# Antibody Fv variants against thiamine biosynthesis protein ThiI

The target is thiamine biosynthesis protein ThiI from Gammaproteobacteria.

Target sequence, possibly one domain of the protein: MILDIRSIDEQEDKPLKVEGIDVVSLPFYKLSTKFGDLDQNRTWLLWCERGVMSRLQALYLREQGFNNVKVYRP

Starting Fv, with heavy and light chains each numbered sequentially: VH: EVQLVESGGGLVQPGGSLKLSCAASGFTFRIYLMNWVRQAPGKGLEWVARIYTVEGLIDTYYADSVKDRFTISRDDSKNTAYLQMNNLKTEDTAVYYCARLDMFKTPSLDYWGQGTLVTVSS VL: QTVVTQEPSLTVSPGGTVTLTCGSSTGAVKDEHLPNWVQQKPGQAPRGLIGSTSIRLSGTPARFSGSLLGGKAALTLSGVQPEDEAEYYCLLILKDSLVFGGGTKLTVL

A model of the two together, with the target as the first chain:
Amino acid sequence: MILDIRSIDEQEDKPLKVEGIDVVSLPFYKLSTKFGDLDQNRTWLLWCERGVMSRLQALYLREQGFNNVKVYRP
Amino acid sequence: EVQLVESGGGLVQPGGSLKLSCAASGFTFRIYLMNWVRQAPGKGLEWVARIYTVEGLIDTYYADSVKDRFTISRDDSKNTAYLQMNNLKTEDTAVYYCARLDMFKTPSLDYWGQGTLVTVSS
Amino acid sequence: QTVVTQEPSLTVSPGGTVTLTCGSSTGAVKDEHLPNWVQQKPGQAPRGLIGSTSIRLSGTPARFSGSLLGGKAALTLSGVQPEDEAEYYCLLILKDSLVFGGGTKLTVL
């Protein structure tokens, strides 16, 4: 599953669609409080346009003990 | 205890150069975005530059007023951020603060240094 | 470019309530702009008070609260104390920049 972590405005302006893969919205500024509410039996692939924020947030989540997070590299 | 200590300020003539340092301690430096913010005498706060590095990727941004004259950098092995200031102008006279940007728990400029004064004068 | 606007000055009596506002030239201020509030007392370095619209940072007294109000970020002080006399800056964290407002000088009389 892909997690689109861009701001809501960016997602509305340039929606991400990937054939055959579900995309779920969770903006980066909500990750620290809401990532634990996602299905923890799934691996979540974080995505943003430049890959910098997705790498940063994946690092933070792993340091908080989440092992089900990776960066989406299209 | 989180600490940020700026150094390298001083008196310089117009057209001159200075390099500021921000020594950080009490936190994992490499996972935070570092910023420089300045305050001219009697004036408000003005953001100058931001840097983040991850896995060798460098993400830097500058205020338009300093673009092409100032360069922000960091050395994670020394827990230090830098601001190289070239072609200084009198309007660059300010106290320069470094500030830590948390983009995870609570997106914020949460810790600030005490500042270092740069005076650009003939 | 984005301009962030604050009241230049406000006055409040001790124990009173005051609300400072923070508007953006580009439209309504939203959570995604990550509004911050920063306090600066005379002769001191700035201190972070509020991040991400409404979250009090470490050491911020409970009398400070942040919100979105009428398309602006708002900082409300309830039960104002004499030591709250300071300059208060609003800050928006944008994709490629950080933008400070001009600051509000709060006088407690």

Every structure and change in binding described here is a computed prediction, not a measurement.

1. Light K95H replaces a CDR-L3 lysine that forms salt bridges with target Glu10 and Glu49 but lies near the like charge of Arg50. The replacement is predicted to be inconsequential, so the starting design remains the incumbent, the best so far. Histidine makes no lasting contact; relief of repulsion may offset the lost bridges.

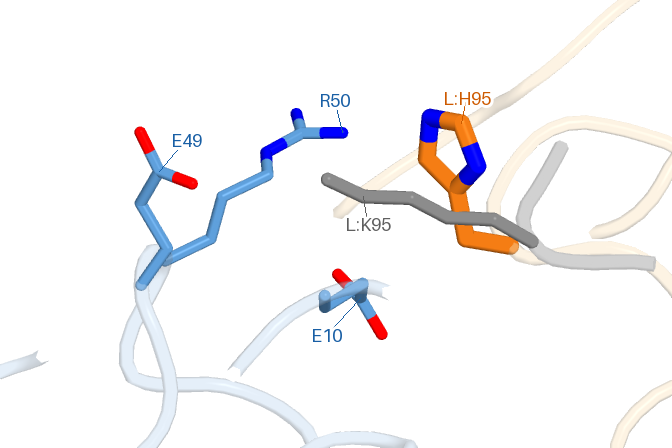
Light K95H with target Glu10, Glu49 and Arg50, showing the old side chain in gray, the new in orange and target residues in blue. Only one of the repeated predictions is pictured each time, with dashes for its possible hydrogen bonds; the text follows the consensus of the predictions, so the two can differ.

2. Heavy R30K alters a CDR-H1 arginine paired with target Glu63. Predicted binding stays put, and arginine is retained. Lysine keeps the charge but loses the salt bridge, which suggests that this pair contributes little.

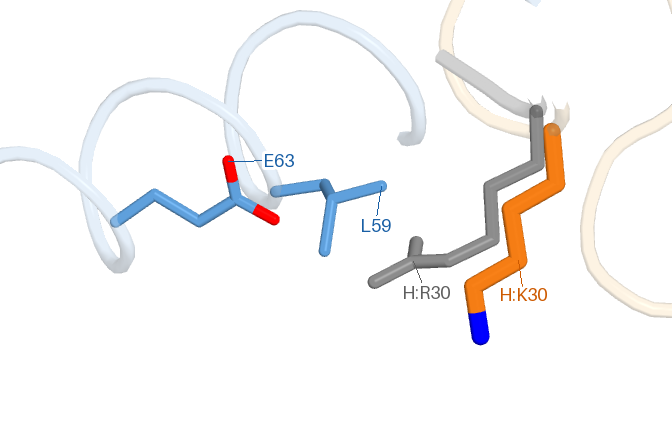
Heavy R30K with target Leu59 and Glu63.

3. Heavy I31L changes a CDR-H1 isoleucine that rests against target Leu59 and Tyr60, with a backbone hydrogen bond to the latter. This variant is expected to bind better than the incumbent and takes its place. Leucine keeps those contacts and also reaches target Glu63. Branching farther from the backbone may fit this helical surface more comfortably.

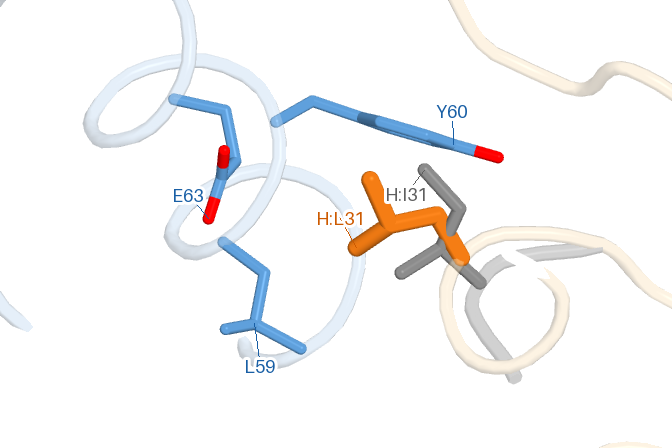
Heavy I31L with target Leu59, Tyr60 and Glu63.

4. Light D31E lengthens a CDR-L1 aspartate that has no persistent contact with the target. Predicted affinity improves, and the replacement is carried forward. Glutamate lies against target Tyr29 and forms a salt bridge with target Lys30. The extra methylene probably brings the same charge within reach of this loop.

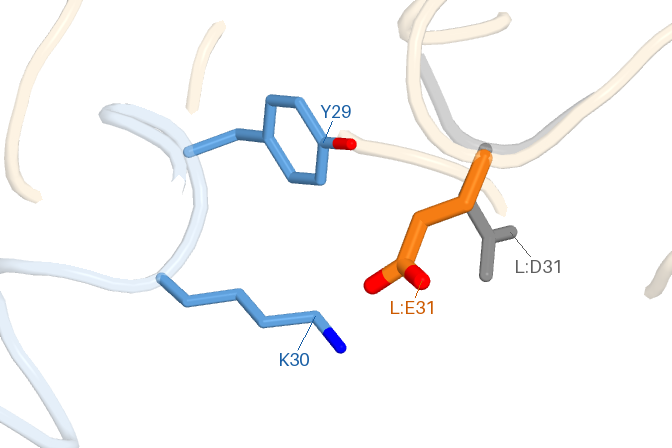
Light D31E with target Tyr29 and Lys30.

5. Heavy F104D replaces a CDR-H3 phenylalanine nestled among target Leu31, Ser32, Tyr60, Leu61 and Gln64, with a backbone hydrogen bond to Ser32. The change is computed to be severely detrimental and is discarded. Aspartate touches only target Tyr60, and the salt bridges from heavy Arg30 and light Glu31 also disappear. A short, charged group probably underfills this largely nonpolar site and is costly to strip of water.

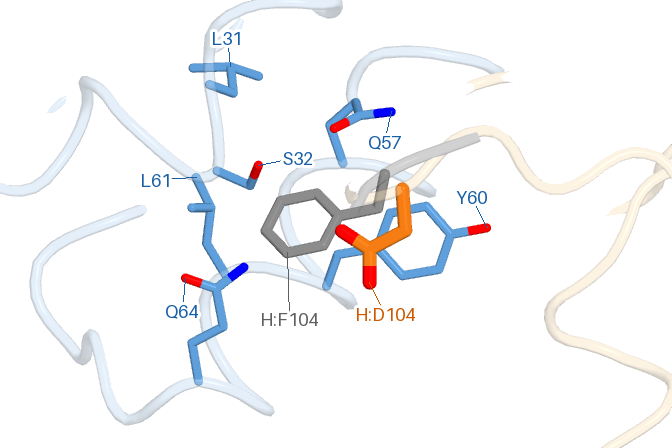
Heavy F104D with target Leu31, Ser32, Tyr60, Leu61 and Gln64.

6. Heavy R30K recurs in the updated incumbent, where arginine still pairs with target Glu63. Modelled binding holds level, and the incumbent stands. The bridge is again lost, while heavy Lys105 gains a backbone hydrogen bond to target Ser32; neither seems decisive.

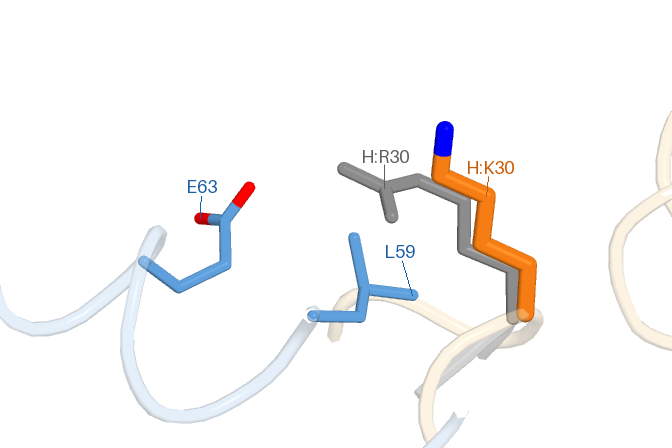
Heavy R30K beside target Leu59 and Glu63.

7. Heavy L31F puts an aromatic ring where leucine meets target Leu59 and Tyr60. The variant is expected to bind about as well as the incumbent, so leucine stays. Phenylalanine touches both residues and target Glu63 but lacks the backbone hydrogen bond to Tyr60. The site apparently accepts extra bulk without rewarding it.

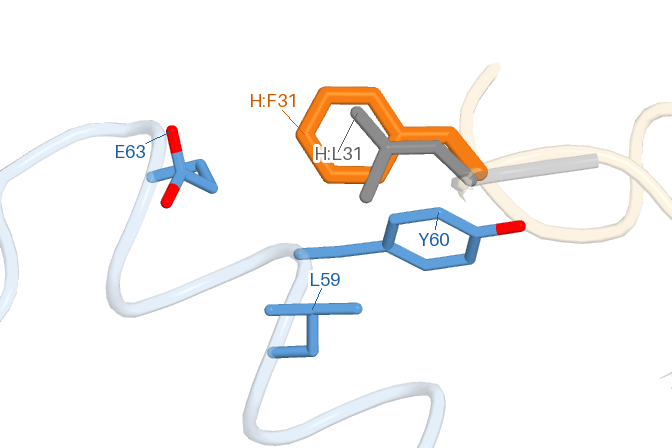
Heavy L31F with target Leu59, Tyr60 and Glu63.

8. Heavy D59Q neutralizes a CDR-H2 aspartate that pairs with target Arg50 and touches Val52. Predicted affinity is essentially unaltered, and aspartate is kept. Glutamine retains only the Val52 contact. Heavy Tyr61 loses its hydrogen bond to target Arg50, and heavy Glu55 its packing against target Arg55. In possible compensation, light Asp96 pairs with target Arg50, and heavy Lys105 gains a backbone hydrogen bond to target Ser32.

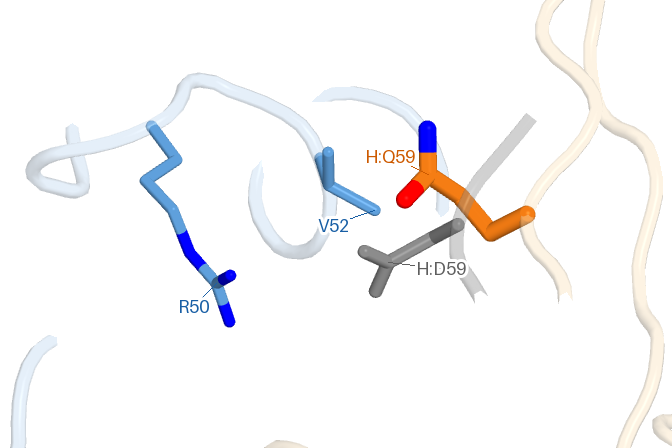
Heavy D59Q with target Arg50 and Val52.

9. Heavy Y52L exchanges a CDR-H2 tyrosine lying against target Val52 and Leu56. The replacement is predicted to be beneficial and joins the incumbent. Leucine has the same partners, so the contacts alone do not explain the gain. A smaller aliphatic side chain may simply fit this nonpolar helical patch better.

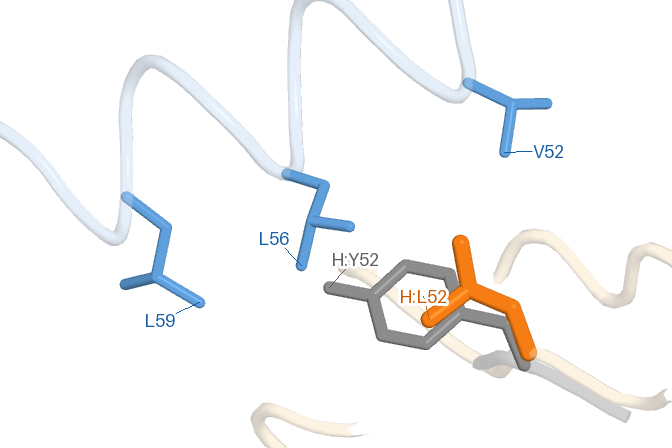
Heavy Y52L with target Val52, Leu56 and Leu59.

10. Heavy F104L replaces the phenylalanine that, in the current incumbent, leans on target Tyr60 and makes a backbone hydrogen bond to Ser32. Computed binding hardly moves, and phenylalanine stays. Leucine preserves both interactions and also touches target Leu56 and Gln57. Set beside the aspartate variant, this suggests that hydrophobic bulk matters more than aromaticity.

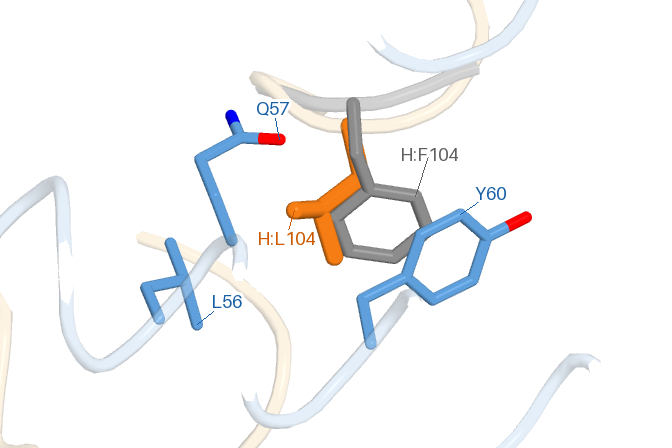
Heavy F104L with target Leu56, Gln57 and Tyr60.

11. Heavy V54Q places a longer, polar side chain where a CDR-H2 valine abuts target Arg55. The variant is predicted to bind far more weakly than the incumbent and is dropped. Glutamine touches target Arg55 and Leu56, but light Glu31 loses its salt bridge with target Lys30. A loss on the other chain hints that accommodating the amide shifts the whole Fv.

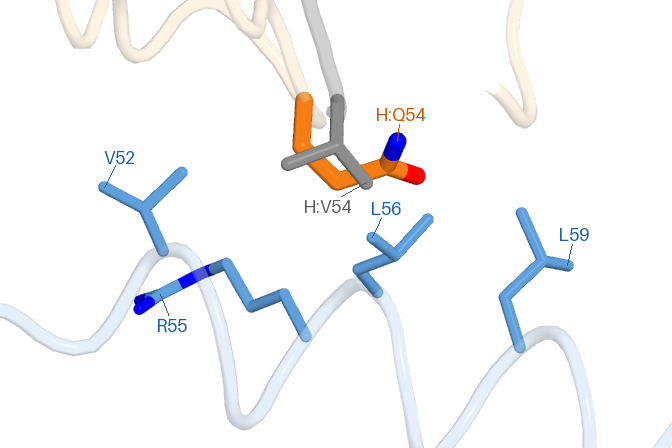
Heavy V54Q with target Val52, Arg55, Leu56 and Leu59.

12. Light E32G removes a CDR-L1 side chain that contacts target Ser7, Asp9 and Tyr29, hydrogen bonding to the Asp9 backbone while lying near its negative charge. Modelled affinity is about the same, and glutamate is retained. Glycine only grazes target Tyr29. The lost contacts and the relieved repulsion may roughly cancel.

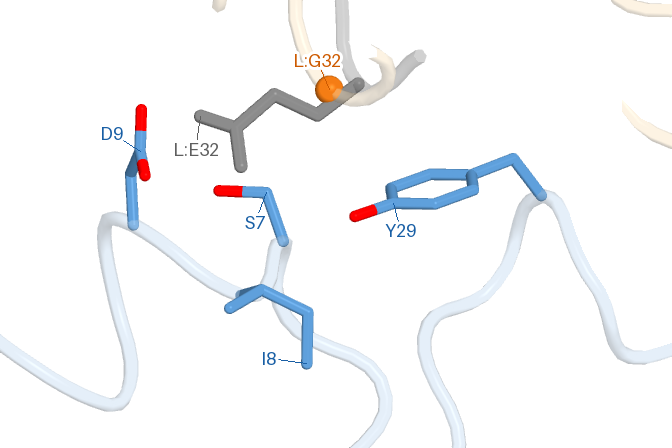
Light E32G with target Ser7, Ile8, Asp9 and Tyr29.

13. Light K30N replaces a CDR-L1 lysine that forms a salt bridge with target Asp9. The computed effect is inconsequential, leaving the incumbent in place. Asparagine finds no stable partner. Nearby, light Glu32 trades packing against target Asp9 for Ile8 and gains hydrogen bonds to the Ile8 backbone and Tyr29, perhaps making up the difference.

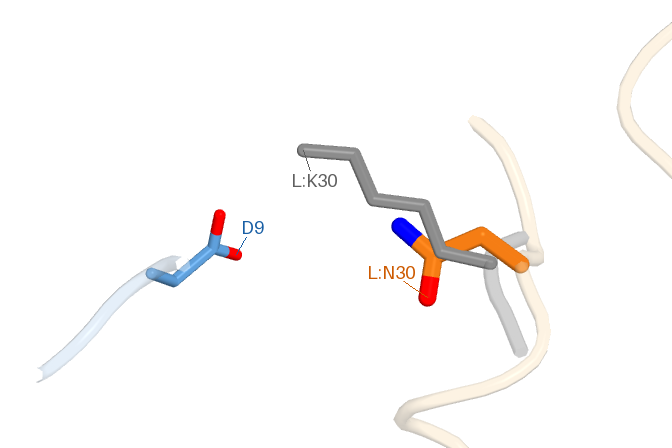
Light K30N with target Asp9.

14. Heavy R30K again replaces the arginine paired with target Glu63, now with heavy Leu52 present. Predicted binding stays where it is, and arginine remains. Lysine makes no sustained contact, reinforcing the inference that this bridge is dispensable.

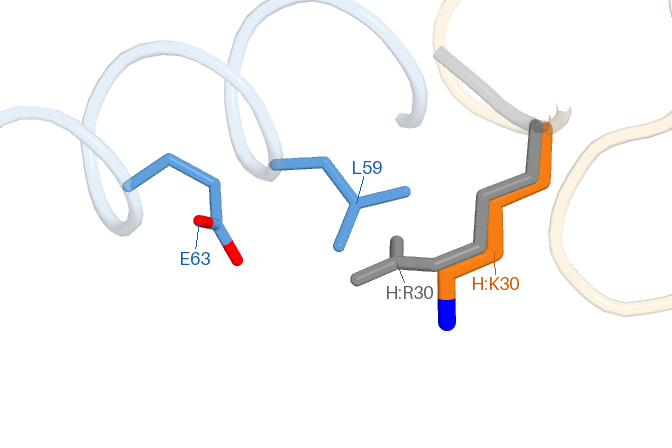
Heavy R30K near target Leu59 and Glu63.

15. Heavy M103V shortens a CDR-H3 methionine that lies against target Phe28 and makes a backbone hydrogen bond to Gln57. The variant is expected to hold the target about as well as the incumbent and is not adopted. Valine keeps both interactions and adds target Met53. Elsewhere, light Glu32 hydrogen bonds to the backbone of target Ile8, and light Lys95 settles against target Glu10. A smaller nonpolar residue seems sufficient here.

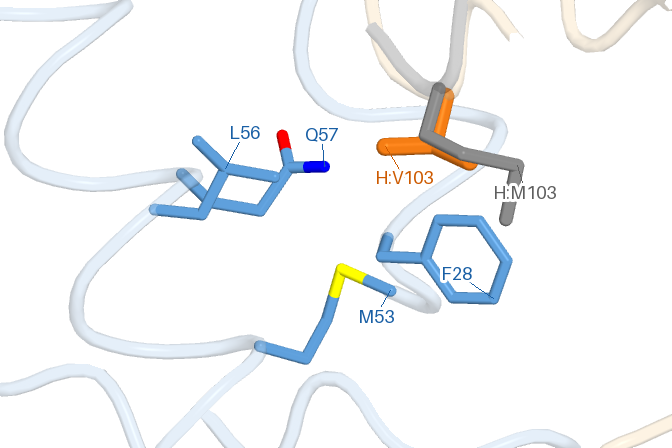
Heavy M103V with target Phe28, Met53, Leu56 and Gln57.

16. Heavy M103N substitutes an amide for the same methionine beside target Phe28 and Gln57. Predicted affinity is compromised, so methionine stays. Asparagine keeps the same contacts, which therefore do not explain the loss. Since valine is tolerated, polarity next to the target's aromatic ring is a likelier cause than reduced length.

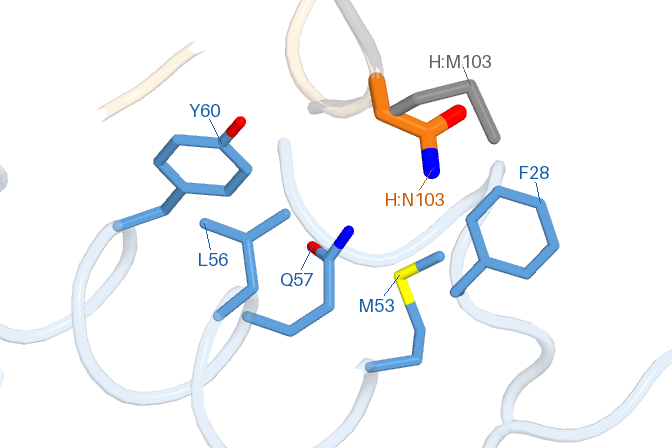
Heavy M103N with target Phe28, Met53, Leu56, Gln57 and Tyr60.

17. Heavy F104W enlarges the residue that contacts target Tyr60 and makes a backbone hydrogen bond to Ser32. The replacement is predicted to be inconsequential and is not kept. Tryptophan spreads across target Leu31, Ser32, Tyr60, Leu61 and Gln64, but the hydrogen bond disappears and heavy Leu57 parts from target Val52. These losses may balance the broader packing.

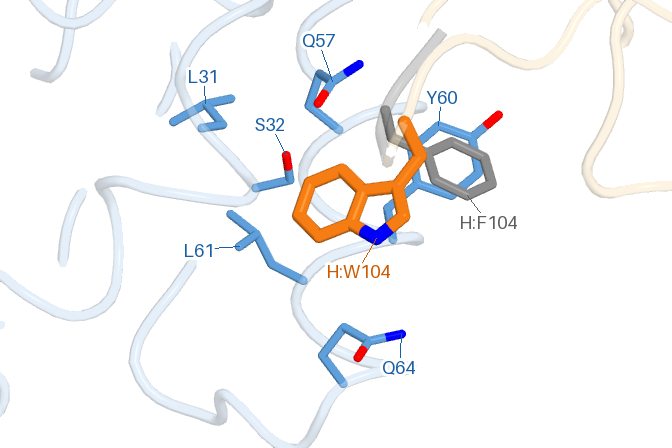
Heavy F104W with target Leu31, Ser32, Tyr60, Leu61 and Gln64.

The best design of the series carries heavy I31L, heavy Y52L and light D31E. It is predicted to bind far better than the starting Fv, although confidence in its modelled interface is moderate.

Final sequence: VH: EVQLVESGGGLVQPGGSLKLSCAASGFTFRLYLMNWVRQAPGKGLEWVARILTVEGLIDTYYADSVKDRFTISRDDSKNTAYLQMNNLKTEDTAVYYCARLDMFKTPSLDYWGQGTLVTVSS VL: QTVVTQEPSLTVSPGGTVTLTCGSSTGAVKEEHLPNWVQQKPGQAPRGLIGSTSIRLSGTPARFSGSLLGGKAALTLSGVQPEDEAEYYCLLILKDSLVFGGGTKLTVL

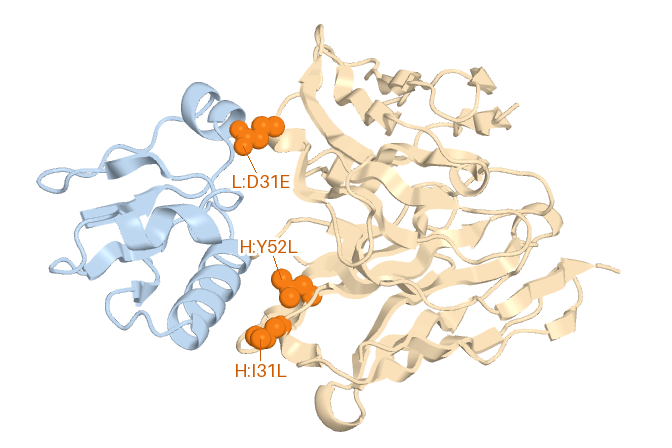
The final complex, with the target in pale blue, the binder in pale orange and side chains that differ from the start as orange spheres.

Against this target, the predictions favor an interface carried by nonpolar heavy-chain residues. These are leucine at heavy 31 against target Leu59, leucine at heavy 52 against target Val52 and Leu56, and valine at heavy 54 beside target Arg55. Heavy 103 accepts methionine or valine next to target Phe28, while heavy 104 accepts phenylalanine, leucine or tryptophan next to target Tyr60.

On the light chain, they favor glutamate at position 31, long enough to reach target Lys30. The charged residues at heavy 30 and 59 and light 30, 32 and 95 each tolerate the single replacement tried, so a salt bridge alone is weak evidence that a position matters. The changes to avoid are polar or charged replacements at heavy 54, 103 and 104: asparagine at 103 weakens predicted binding, and glutamine at 54 or aspartate at 104 weakens it greatly.